# Nanobody replacements against a four-helix bundle protein

The target is a four-helix bundle protein from Bacteroidota, or possibly one domain of it.

Target sequence: MNTERLPKEQFAELFRQRTKRLALDVIKFSKQLPKTEEAVIMKRQLLRSATSVAANYRAACRARSSAEFYAKLSIVVEEADESLFWLELLEESGTTSAVSVQALKQEFTEVLSTMAKARKSMSN

Starting nanobody, numbered sequentially rather than by an antibody scheme: EVQLVESGGGLVQPGRSLTLSCAASGFNISSSYMGWYRQAPGKQRELVAAILAKEIKYADSVKGRFTISRDNAKNSIYLQMNSLRPEDTALYYCAAAEGYLLGFYWGQGTQVTVSS

Structure prediction before any mutation:
């Protein structure tokens, strides 16, 4: 059974790419939304939070201290959860279908879980 | 319990191909960091190829020759190694992780030897 640790940079590089791809997927998804007032408002909020996930994880990777890294990860967790909230509202308001948001919700859930676990491991 | 079982290693001639497999159990590989690492005698373990969701990275020394892939239905990753060279001789390990600060789970390794 192997529990060796590896350089964090290898994981971090791929995770930066993953969160950037997720942001691009949200941008692509948002182009399909209707132009009703509530859809425009929710689209704006989702775009802000989803792109913030990627930007703040990238910033976290350049943190100069453990405290700064923890703070940036907390922002990533917060923005990922907010992105889930906007996707839920888009679905539950009938603005888009459950099928349309399923992959995005899954991806934000996984990002949220991964970052929450990383943050928790820093507290120990 | 997380388990990683590598297979497919062996002795091959330079220029030939070999496919490594890593079967995972105890977690869902579709969203996990999975990678192939190798360790040559007297050298440190190094990344060969890694996959996280749709993102893939290769070591510069293997780009264009090696391909990592994932089969979610079989909960497995693969390493297709083409145009093998003596320098590729190493013990190849499968690795998995779920997070940035979490430890990696490792297989026991499969030996690849490239020799005339």
């Amino acid at each position: 059974m192997n529990t060796e640790r590896l350089p964090k940079e290898q994981f971090a590089e791929l995770f930066r790419q993953r969160t950037k791809r997720l942001a691009l997927d949200v941008i692509k998804f948002s182009k399909q939304l209707p132009k009703t007032e509530e859809a425009v408002i929710m689209k704006r909020q989702l775009l802000r939070s989803a792109t913030s996930v990627a930007a703040n994880y990238r910033a976290a990777c350049r943190a100069r201290s453990s405290a700064e890294f923890y703070a940036k990860l907390s922002i990533v967790v917060e923005e990922a959860d907010e992105s889930l909230f906007w996707l839920e509202l888009l679905e539950e308001s009938g603005t888009t279908s459950a099928v349309s948001v399923q992959a995005l919700k899954q991806e934000f859930t996984e990002v949220l879980s991964t970052m929450a676990k990383a943050r928790k491991s820093m507290s120990n | 319990e997380v388990q990683l079982v590598e297979s497919g290693g062996g002795l091959v001639q330079p220029g030939r191909s070999l496919t490594l497999s890593c079967a995972a159990s105890g977690f869902n590989i579709s969203s996990s960091y999975m990678g192939w690492y190798r360790q040559a005698p007297g050298k440190q373990r190094e990344l060969v190829a890694a996959i996280l969701a749709k993102e893939i990275k290769y070591a510069d020394s293997v780009k264009g020759r090696f391909t990592i892939s994932r089969d979610n239905a079989k909960n497995s990753i693969y390493l297709q190694m083409n145009s093998l060279r003596p320098e590729d001789t190493a013990l190849y390990y499968c690795a998995a992780a779920e997070g940035y600060l979490l430890g990696f789970y490792w297989g026991q390794g499969t030996q690849v030897t490239v020799s005339s």

All structures and binding outcomes here are computed predictions, not measurements.

## Variant 1: Ala50→Val

Replacing Ala50 in the binder's CDR2 with valine makes the modelled interaction weaker. Alanine only grazes target Leu14, and the variant cannot be placed reliably on the target. The branched side chain may need more room than this site offers. The starting nanobody remains the parent sequence, on which the next variant is built.

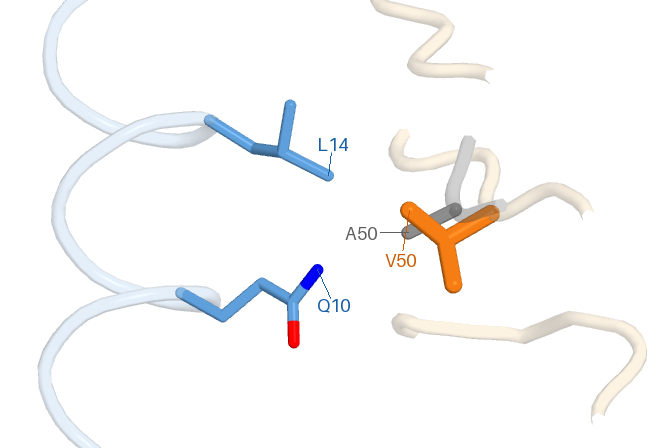
Ala50→Val beside target Gln10 and Leu14, with the old side chain in gray, the new one in orange and target residues in blue. Throughout, dashed lines are the polar contacts of just the one model drawn; only those that persist from model to model count as bonds in the text.

## Variant 2: Ser31→Asp

With Ser31→Asp in CDR1, the modelled interaction is essentially unchanged. Ser31 rests against target Glu110 and makes a backbone hydrogen bond to target Arg18. Aspartate keeps the packing, loses that bond and puts a negative charge near Glu110. These contacts do not explain why there is no apparent cost. The replacement is not kept.

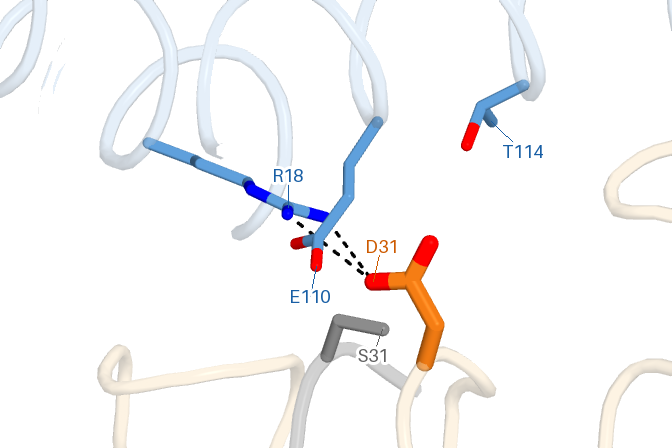
Ser31→Asp with target Arg18, Glu110 and Thr114.

## Variant 3: Ser31→Asn, Lys54→Arg and Leu101→Gly

Ser31→Asn in CDR1, Lys54→Arg in CDR2 and Leu101→Gly in CDR3 together make the modelled interaction stronger. Like serine, Asn31 lies against target Glu110, and this neutral, polar residue hydrogen-bonds to target Arg18 and Thr114. Arg54 keeps lysine's contact with target Arg21, despite their like charges, and adds a salt bridge to target Asp25. Gly101 gives up leucine's packing against target Lys8 and Met122 and only brushes Ser121.

The new polar bonds may outweigh the lost packing, but no single replacement can be credited. All three enter the parent sequence.

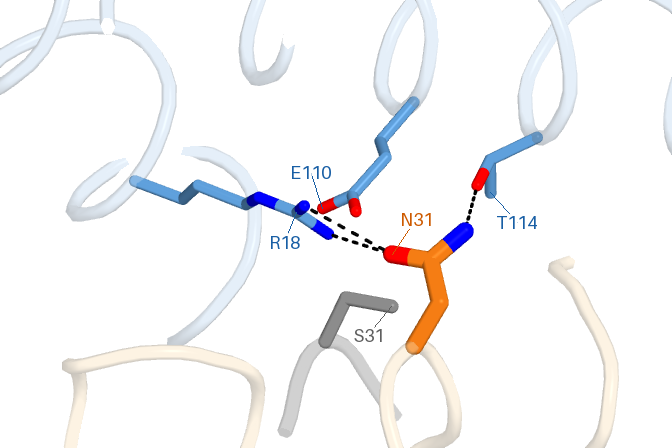
Ser31→Asn near target Arg18, Glu110 and Thr114.

## Variant 4: Leu52→Gln, Ile56→Val and Gly99→Tyr

Combining Leu52→Gln and Ile56→Val in CDR2 with Gly99→Tyr in CDR3 leaves the modelled interaction far weaker. In the parent sequence, Leu52 sits on a hydrophobic patch formed by target Phe11, Leu14 and Phe15, which binder Ile56 and Gly99 merely skim. No dependable complex emerges for the variant. A polar amide on that patch is a plausible cause, though crowding by the new tyrosine is also possible. None of the replacements is kept.

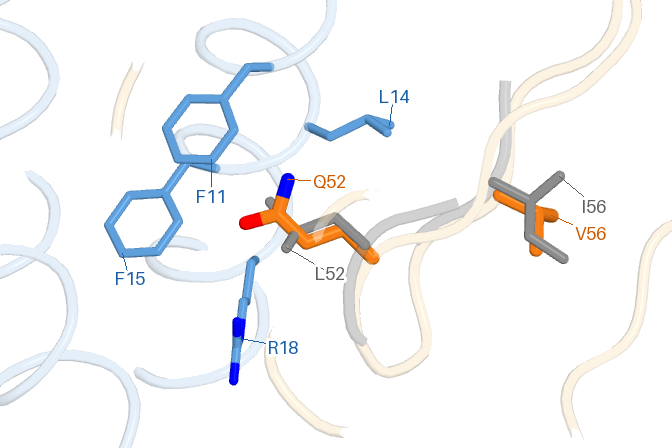
Leu52→Gln and Ile56→Val with target Phe11, Leu14, Phe15 and Arg18.

## Variant 5: Glu55→Asp

Shortening CDR2's Glu55 to aspartate greatly weakens the modelled interaction. Glutamate lies along target Leu14, Gln17 and Arg18 and forms a salt bridge with Arg21, whereas the variant's placement is too uncertain to assign contacts. Aspartate has the same charge but one less methylene group, so reach probably matters here. Glu55 stays.

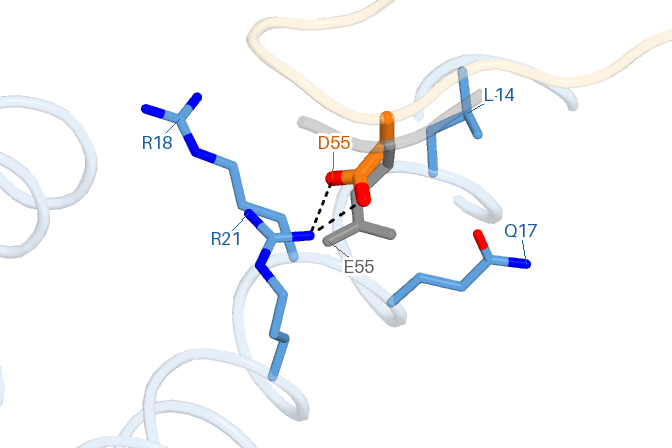
Glu55→Asp among target Leu14, Gln17, Arg18 and Arg21.

## Variant 6: Leu52→Tyr and Gly99→Phe

When Leu52→Tyr in CDR2 is paired with Gly99→Phe in CDR3, the modelled interaction gets much weaker. Leu52 covers target Phe11, Leu14 and Phe15, and binder Gly99 just reaches the same Phe11. The variant has no trustworthy binding arrangement. Either new ring could overfill this region, and replacing glycine also restricts the loop's backbone. The parent sequence stands.

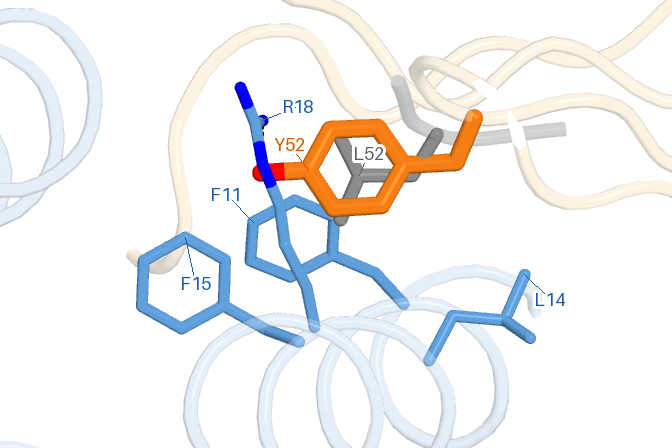
Leu52→Tyr beside target Phe11, Leu14, Phe15 and Arg18.

## Variant 7: Glu98→Asp and Tyr100→Asp

The CDR3 replacements Glu98→Asp and Tyr100→Asp strengthen the modelled interaction. Position 98 has no lasting target contact before or after. Position 100 changes partners: tyrosine leans on target Lys8 and Phe69, while aspartate sits against Lys117, Ala118 and Ser121 and hydrogen-bonds to Ser121. Binder Leu102 also picks up target Ala118.

A small, negatively charged hydrogen-bond acceptor plausibly suits a helix bearing lysine and serine, although Asp98 could contribute through loop shape. Both replacements are carried forward.

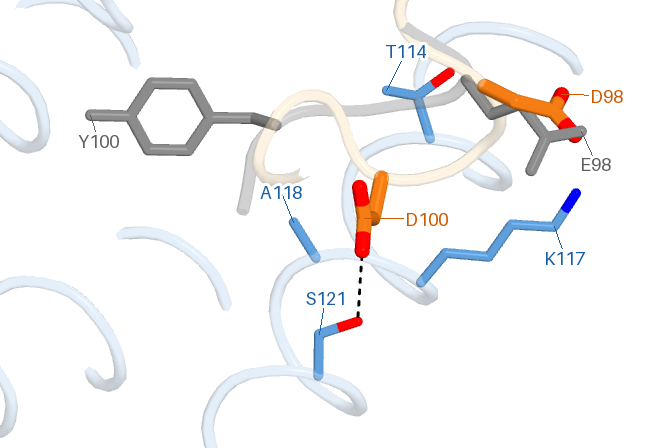
Tyr100→Asp and Glu98→Asp with target Thr114, Lys117, Ala118 and Ser121, the old binder superimposed on the new pose.

## Variant 8: Lys57→Leu

Lys57→Leu in CDR2 makes little difference to the modelled interaction. Lysine forms a salt bridge with target Glu13, while leucine settles against target Gln10 and Leu14. Elsewhere, binder Glu55 gains packing against target Arg21, and binder Asp100 loses its packing against target Ser121. The gains and losses appear to cancel, and the parent sequence keeps lysine.

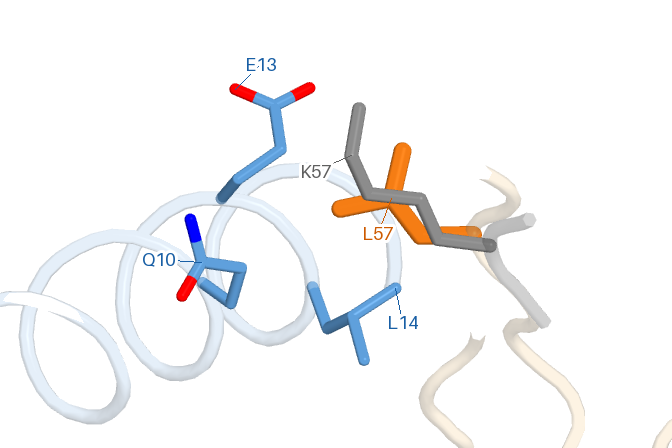
Lys57→Leu with target Gln10, Glu13 and Leu14.

## Variant 9: Asn31→Ser, Gly101→Arg and Phe104→Tyr

This variant carries Asn31→Ser in CDR1 with Gly101→Arg and Phe104→Tyr in CDR3, and its modelled interaction is weaker. Ser31 still touches target Glu110 but lacks asparagine's hydrogen bond to Arg18. Arg101, like the glycine before it, hardly meets the target. The ring at 104 shifts from target Arg5, Leu6 and Phe11 to Pro7 and Lys8.

Binder Asp100 also loses its contacts with target Ala118 and Ser121, hydrogen bond included, which suggests that CDR3 is displaced. The individual effects cannot be separated, and all three replacements are dropped.

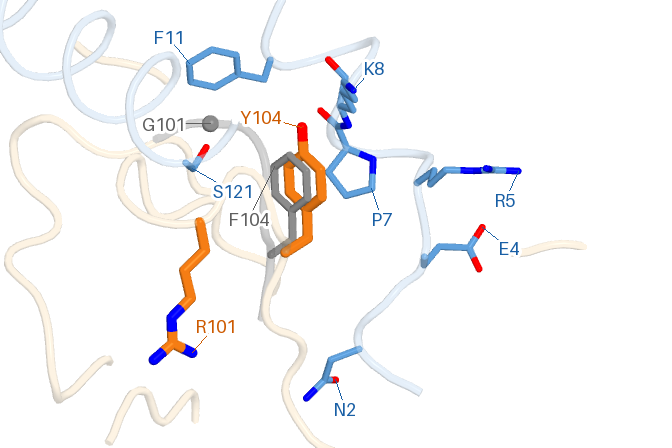
Phe104→Tyr and Gly101→Arg with target residues including Arg5, Pro7, Lys8, Phe11 and Ser121.

## Variant 10: Leu52→Ile

Exchanging Leu52 in CDR2 for its isomer isoleucine weakens the modelled interaction. Leucine here touches target Leu14 and Phe15, and isoleucine touches these and Phe11, so the local contacts alone do not explain the result. However, binder Glu55 loses packing against target Leu14, as does binder Asp100 against target Ser121. Branching closer to the backbone may alter how the binder sits. Leucine is retained.

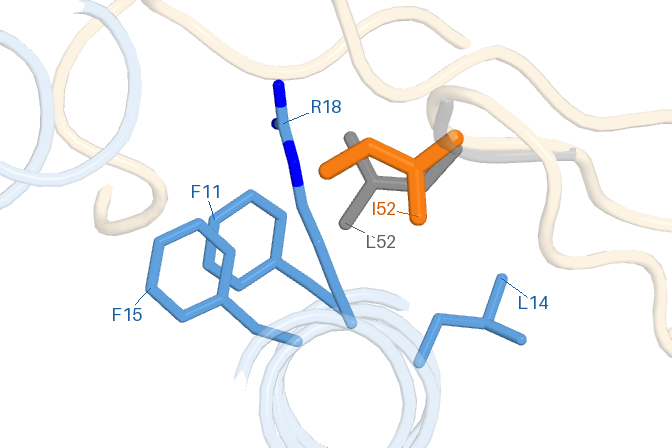
Leu52→Ile against target Phe11, Leu14, Phe15 and Arg18.

## Variant 11: Tyr33→Phe

After Tyr33→Phe in CDR1, the modelled interaction gets stronger. Both rings contact target Phe11 and Leu14, but phenylalanine trades Leu6 for Gln10. Binder Glu55 also gains packing against target Arg21. The only chemical difference is the missing hydroxyl, so this largely nonpolar surface seems to prefer a ring with no polar group to satisfy. Phe33 joins the parent sequence.

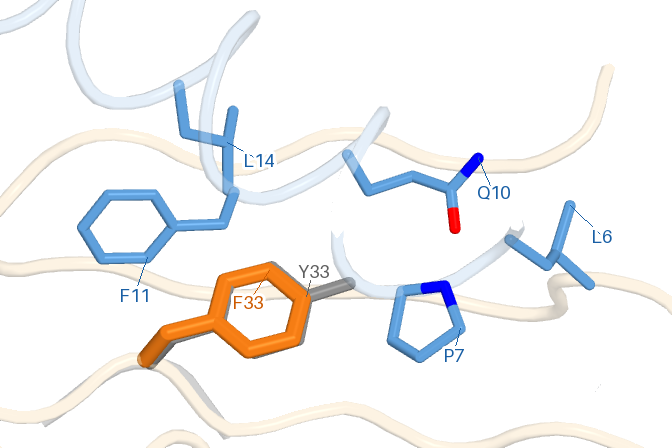
Tyr33→Phe with target Leu6, Pro7, Gln10, Phe11 and Leu14.

## Variant 12: Glu55→Asp

Made in the current parent sequence, the CDR2 replacement Glu55→Asp gives a weaker modelled interaction. Aspartate preserves the salt bridge to target Arg21 but loses glutamate's packing along Leu14, Gln17, Arg18 and Arg21. This supports the inference from variant 5: beyond supplying a charge, the longer side chain can lie against the helix. Glutamate stays in place.

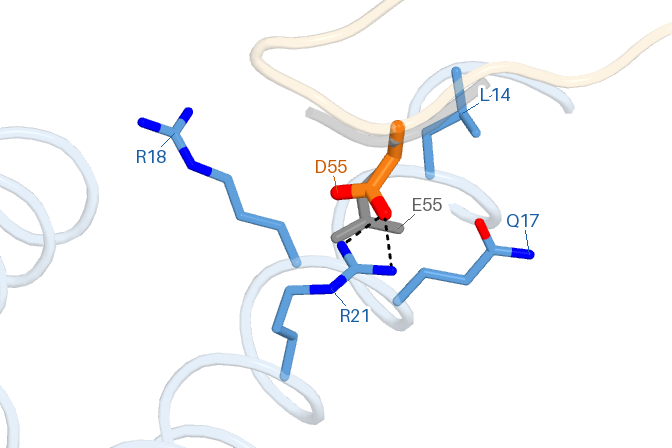
Glu55→Asp beside target Leu14, Gln17, Arg18 and Arg21.

## Variant 13: Ser30→Gly

Ser30→Gly in CDR1 yields a stronger modelled interaction. Neither residue is in steady contact with the target, but new packing appears elsewhere: binder Tyr37 against target Gln10, binder Leu52 against target Arg18, and binder Leu102 against target Met122. Glycine allows backbone angles that other residues disfavor, so it may help indirectly by letting the binder settle more closely. The replacement is carried forward.

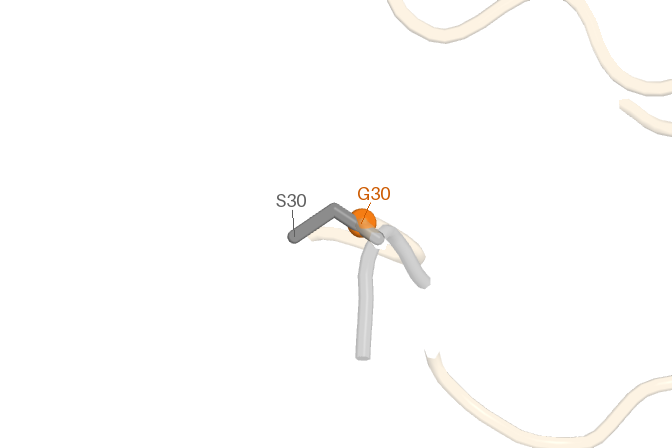
Ser30→Gly, with no target residue near enough to be drawn.

## Variant 14: Ala97→Leu, Gly101→Asp and Phe104→Trp

With Ala97→Leu, Gly101→Asp and Phe104→Trp, all in CDR3, the modelled interaction becomes weaker. Leu97 keeps alanine's contact with target Phe11, and Trp104 keeps phenylalanine's with target Pro7, Lys8 and Phe11. Position 101 goes from a faint contact to no steady one.

Binder Asp100 gains a salt bridge to target Lys117, which binder Gly99 and Leu102 now also reach. In exchange, Asp100 loses its packing against target Lys117 and Ala118 and its hydrogen bond to Ser121. As in variant 9, disturbing that fit may be costly, though the responsible replacement is unknown. None is kept.

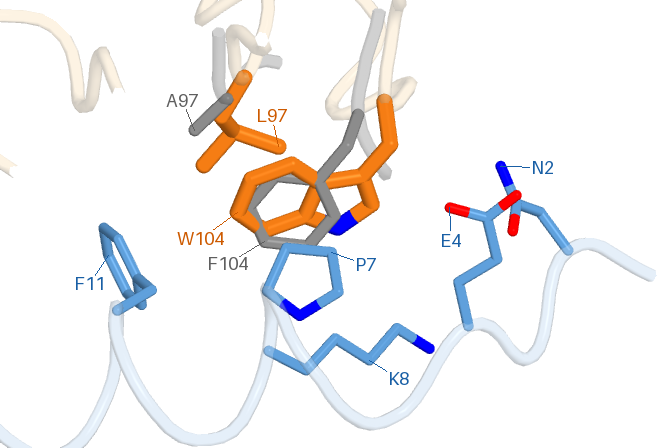
Phe104→Trp and Ala97→Leu with target Asn2, Glu4, Pro7, Lys8 and Phe11.

## Variant 15: Arg54→Glu, Lys57→Leu and Ala97→Pro

Arg54→Glu and Lys57→Leu in CDR2, joined by Ala97→Pro in CDR3, sharply weaken the modelled interaction. In the parent sequence, Arg54 and Lys57 form salt bridges with target Asp25 and Glu13 respectively, and Ala97 touches target Phe11. The variant finds no convincing position on the target.

Lys57→Leu alone is neutral in variant 8, so the likelier causes are the charge reversal near target Asp25 and proline's constraint on the backbone. The parent sequence is unchanged.

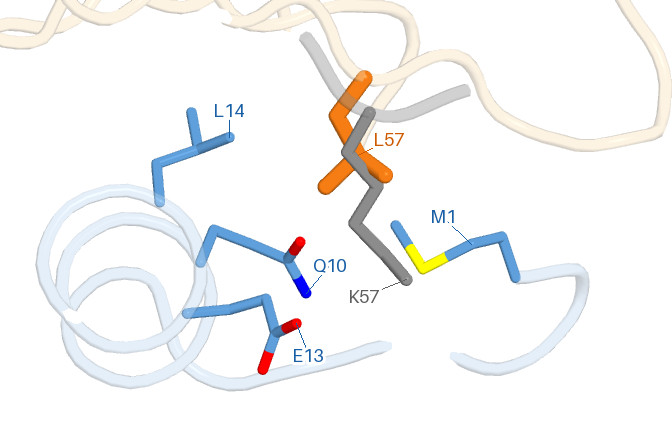
Lys57→Leu near target Met1, Gln10, Glu13 and Leu14.

## Variant 16: Lys57→His and Asp100→Trp

Pairing Lys57→His in CDR2 with Asp100→Trp in CDR3 makes the modelled interaction far weaker. Lys57 pairs with target Glu13, and Asp100 fits against target Lys117 and Ala118 while hydrogen-bonding to Ser121. The new contacts cannot be predicted with confidence. Because position 57 tolerates leucine, the bulky indole at 100 is the more obvious suspect, but histidine is not tested alone. Both replacements are discarded.

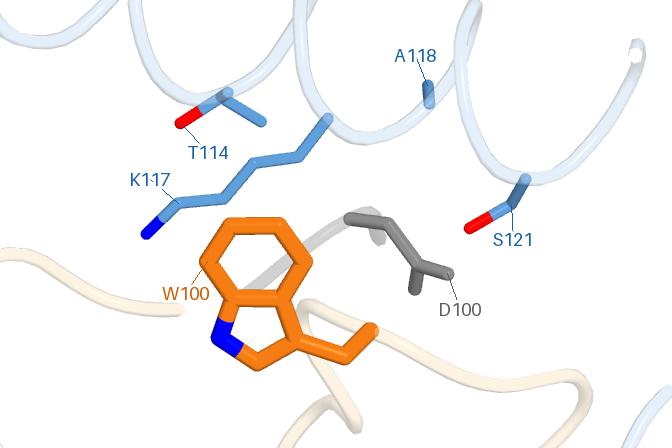
Asp100→Trp with target Thr114, Lys117, Ala118 and Ser121, the variant superimposed on the parent's pose.

## Variant 17: Phe33→Asn

Changing Phe33 in CDR1 to asparagine produces a much weaker modelled interaction. The phenyl ring spans target Gln10, Phe11 and Leu14, and without it no reliable complex is predicted. A short, polar amide probably cannot cover this surface, which agrees with the preference for phenylalanine over tyrosine. Phe33 remains.

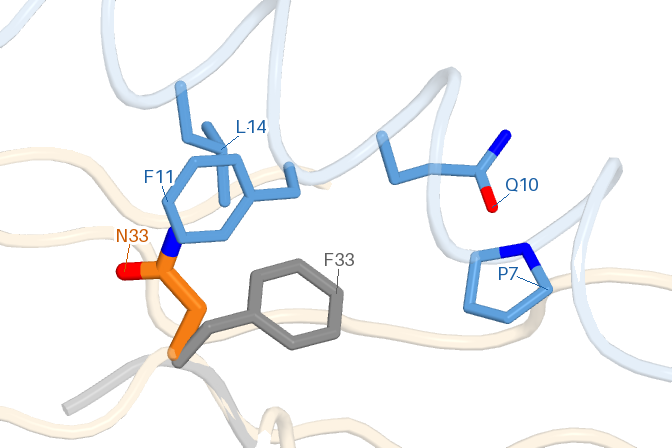
Phe33→Asn with target Pro7, Gln10, Phe11 and Leu14, the variant overlaid on the parent's pose.

## Variant 18: Lys57→Leu

When Lys57→Leu is made in CDR2 of the current parent sequence, the modelled interaction holds roughly steady. As in variant 8, the salt bridge to target Glu13 gives way to packing against Gln10 and Leu14. This time binder Glu55 loses its own contact with target Leu14. The salt bridge appears replaceable, but with no clear gain, lysine stays.

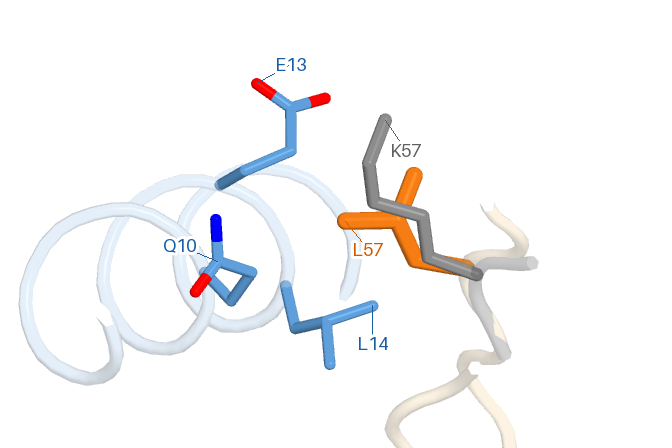
Lys57→Leu beside target Gln10, Glu13 and Leu14.

## Variant 19: Phe104→Trp

On its own, Phe104→Trp in CDR3 makes the modelled interaction weaker. Tryptophan retains phenylalanine's contacts with target Pro7, Lys8 and Phe11, and also lies against target Glu4 and hydrogen-bonds to its backbone. The contacts do not account for the decline, a reminder that touching more of the target need not improve a design. Phenylalanine is kept.

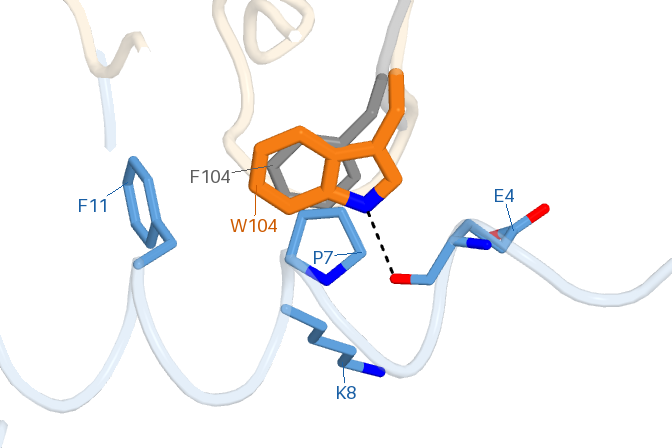
Phe104→Trp with target Glu4, Pro7, Lys8 and Phe11.

## The resulting design

The best design overall is variant 13, whose modelled interaction is far stronger than the starting nanobody's and whose interface is predicted with confidence. It carries Ser30→Gly, Ser31→Asn, Tyr33→Phe, Lys54→Arg, Glu98→Asp, Tyr100→Asp and Leu101→Gly.

Final sequence: EVQLVESGGGLVQPGRSLTLSCAASGFNIGNSFMGWYRQAPGKQRELVAAILAREIKYADSVKGRFTISRDNAKNSIYLQMNSLRPEDTALYYCAAADGDGLGFYWGQGTQVTVSS

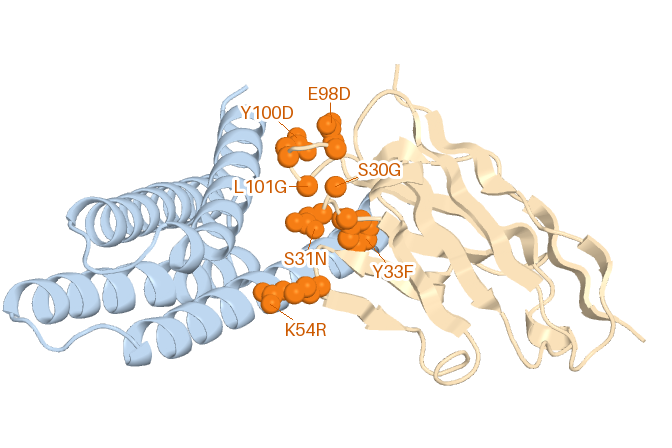
The whole final complex, with the target in pale blue, the binder in pale orange and side chains that differ from the start as orange spheres.

## What this target wants from a binder

The predictions favor a closely fitted nonpolar center over target Phe11, Leu14 and Phe15. The binder supplies it with phenylalanine at 33, leucine at 52 and phenylalanine at 104, and even close relatives do less well: tyrosine, isoleucine and tryptophan, respectively. Framework residues Tyr37, Arg45, Leu47 and Trp106 extend the interface along the target's N-terminal stretch, but their preferences are untested.

Around that center, the predictions favor polar side chains of suitable length. Binder Glu55 is the clearest case, lying along a helix while pairing with target Arg21. Asp100 hydrogen-bonds to target Ser121, Arg54 pairs with target Asp25, and Asn31 ends up hydrogen-bonded to target Glu110, although the evidence for these three comes from combined replacements. Position 57 accepts either lysine or leucine. Glycine is favored over serine at 30, away from the target, and alanine over valine at 50.

The predictions argue against a small polar residue at 33 or a shorter acid at 55. Less certainly, since these changes appear only in combinations, they also disfavor glutamine or tyrosine at 52, an acid at 54, proline at 97, and bulky side chains at 99 to 101 in CDR3.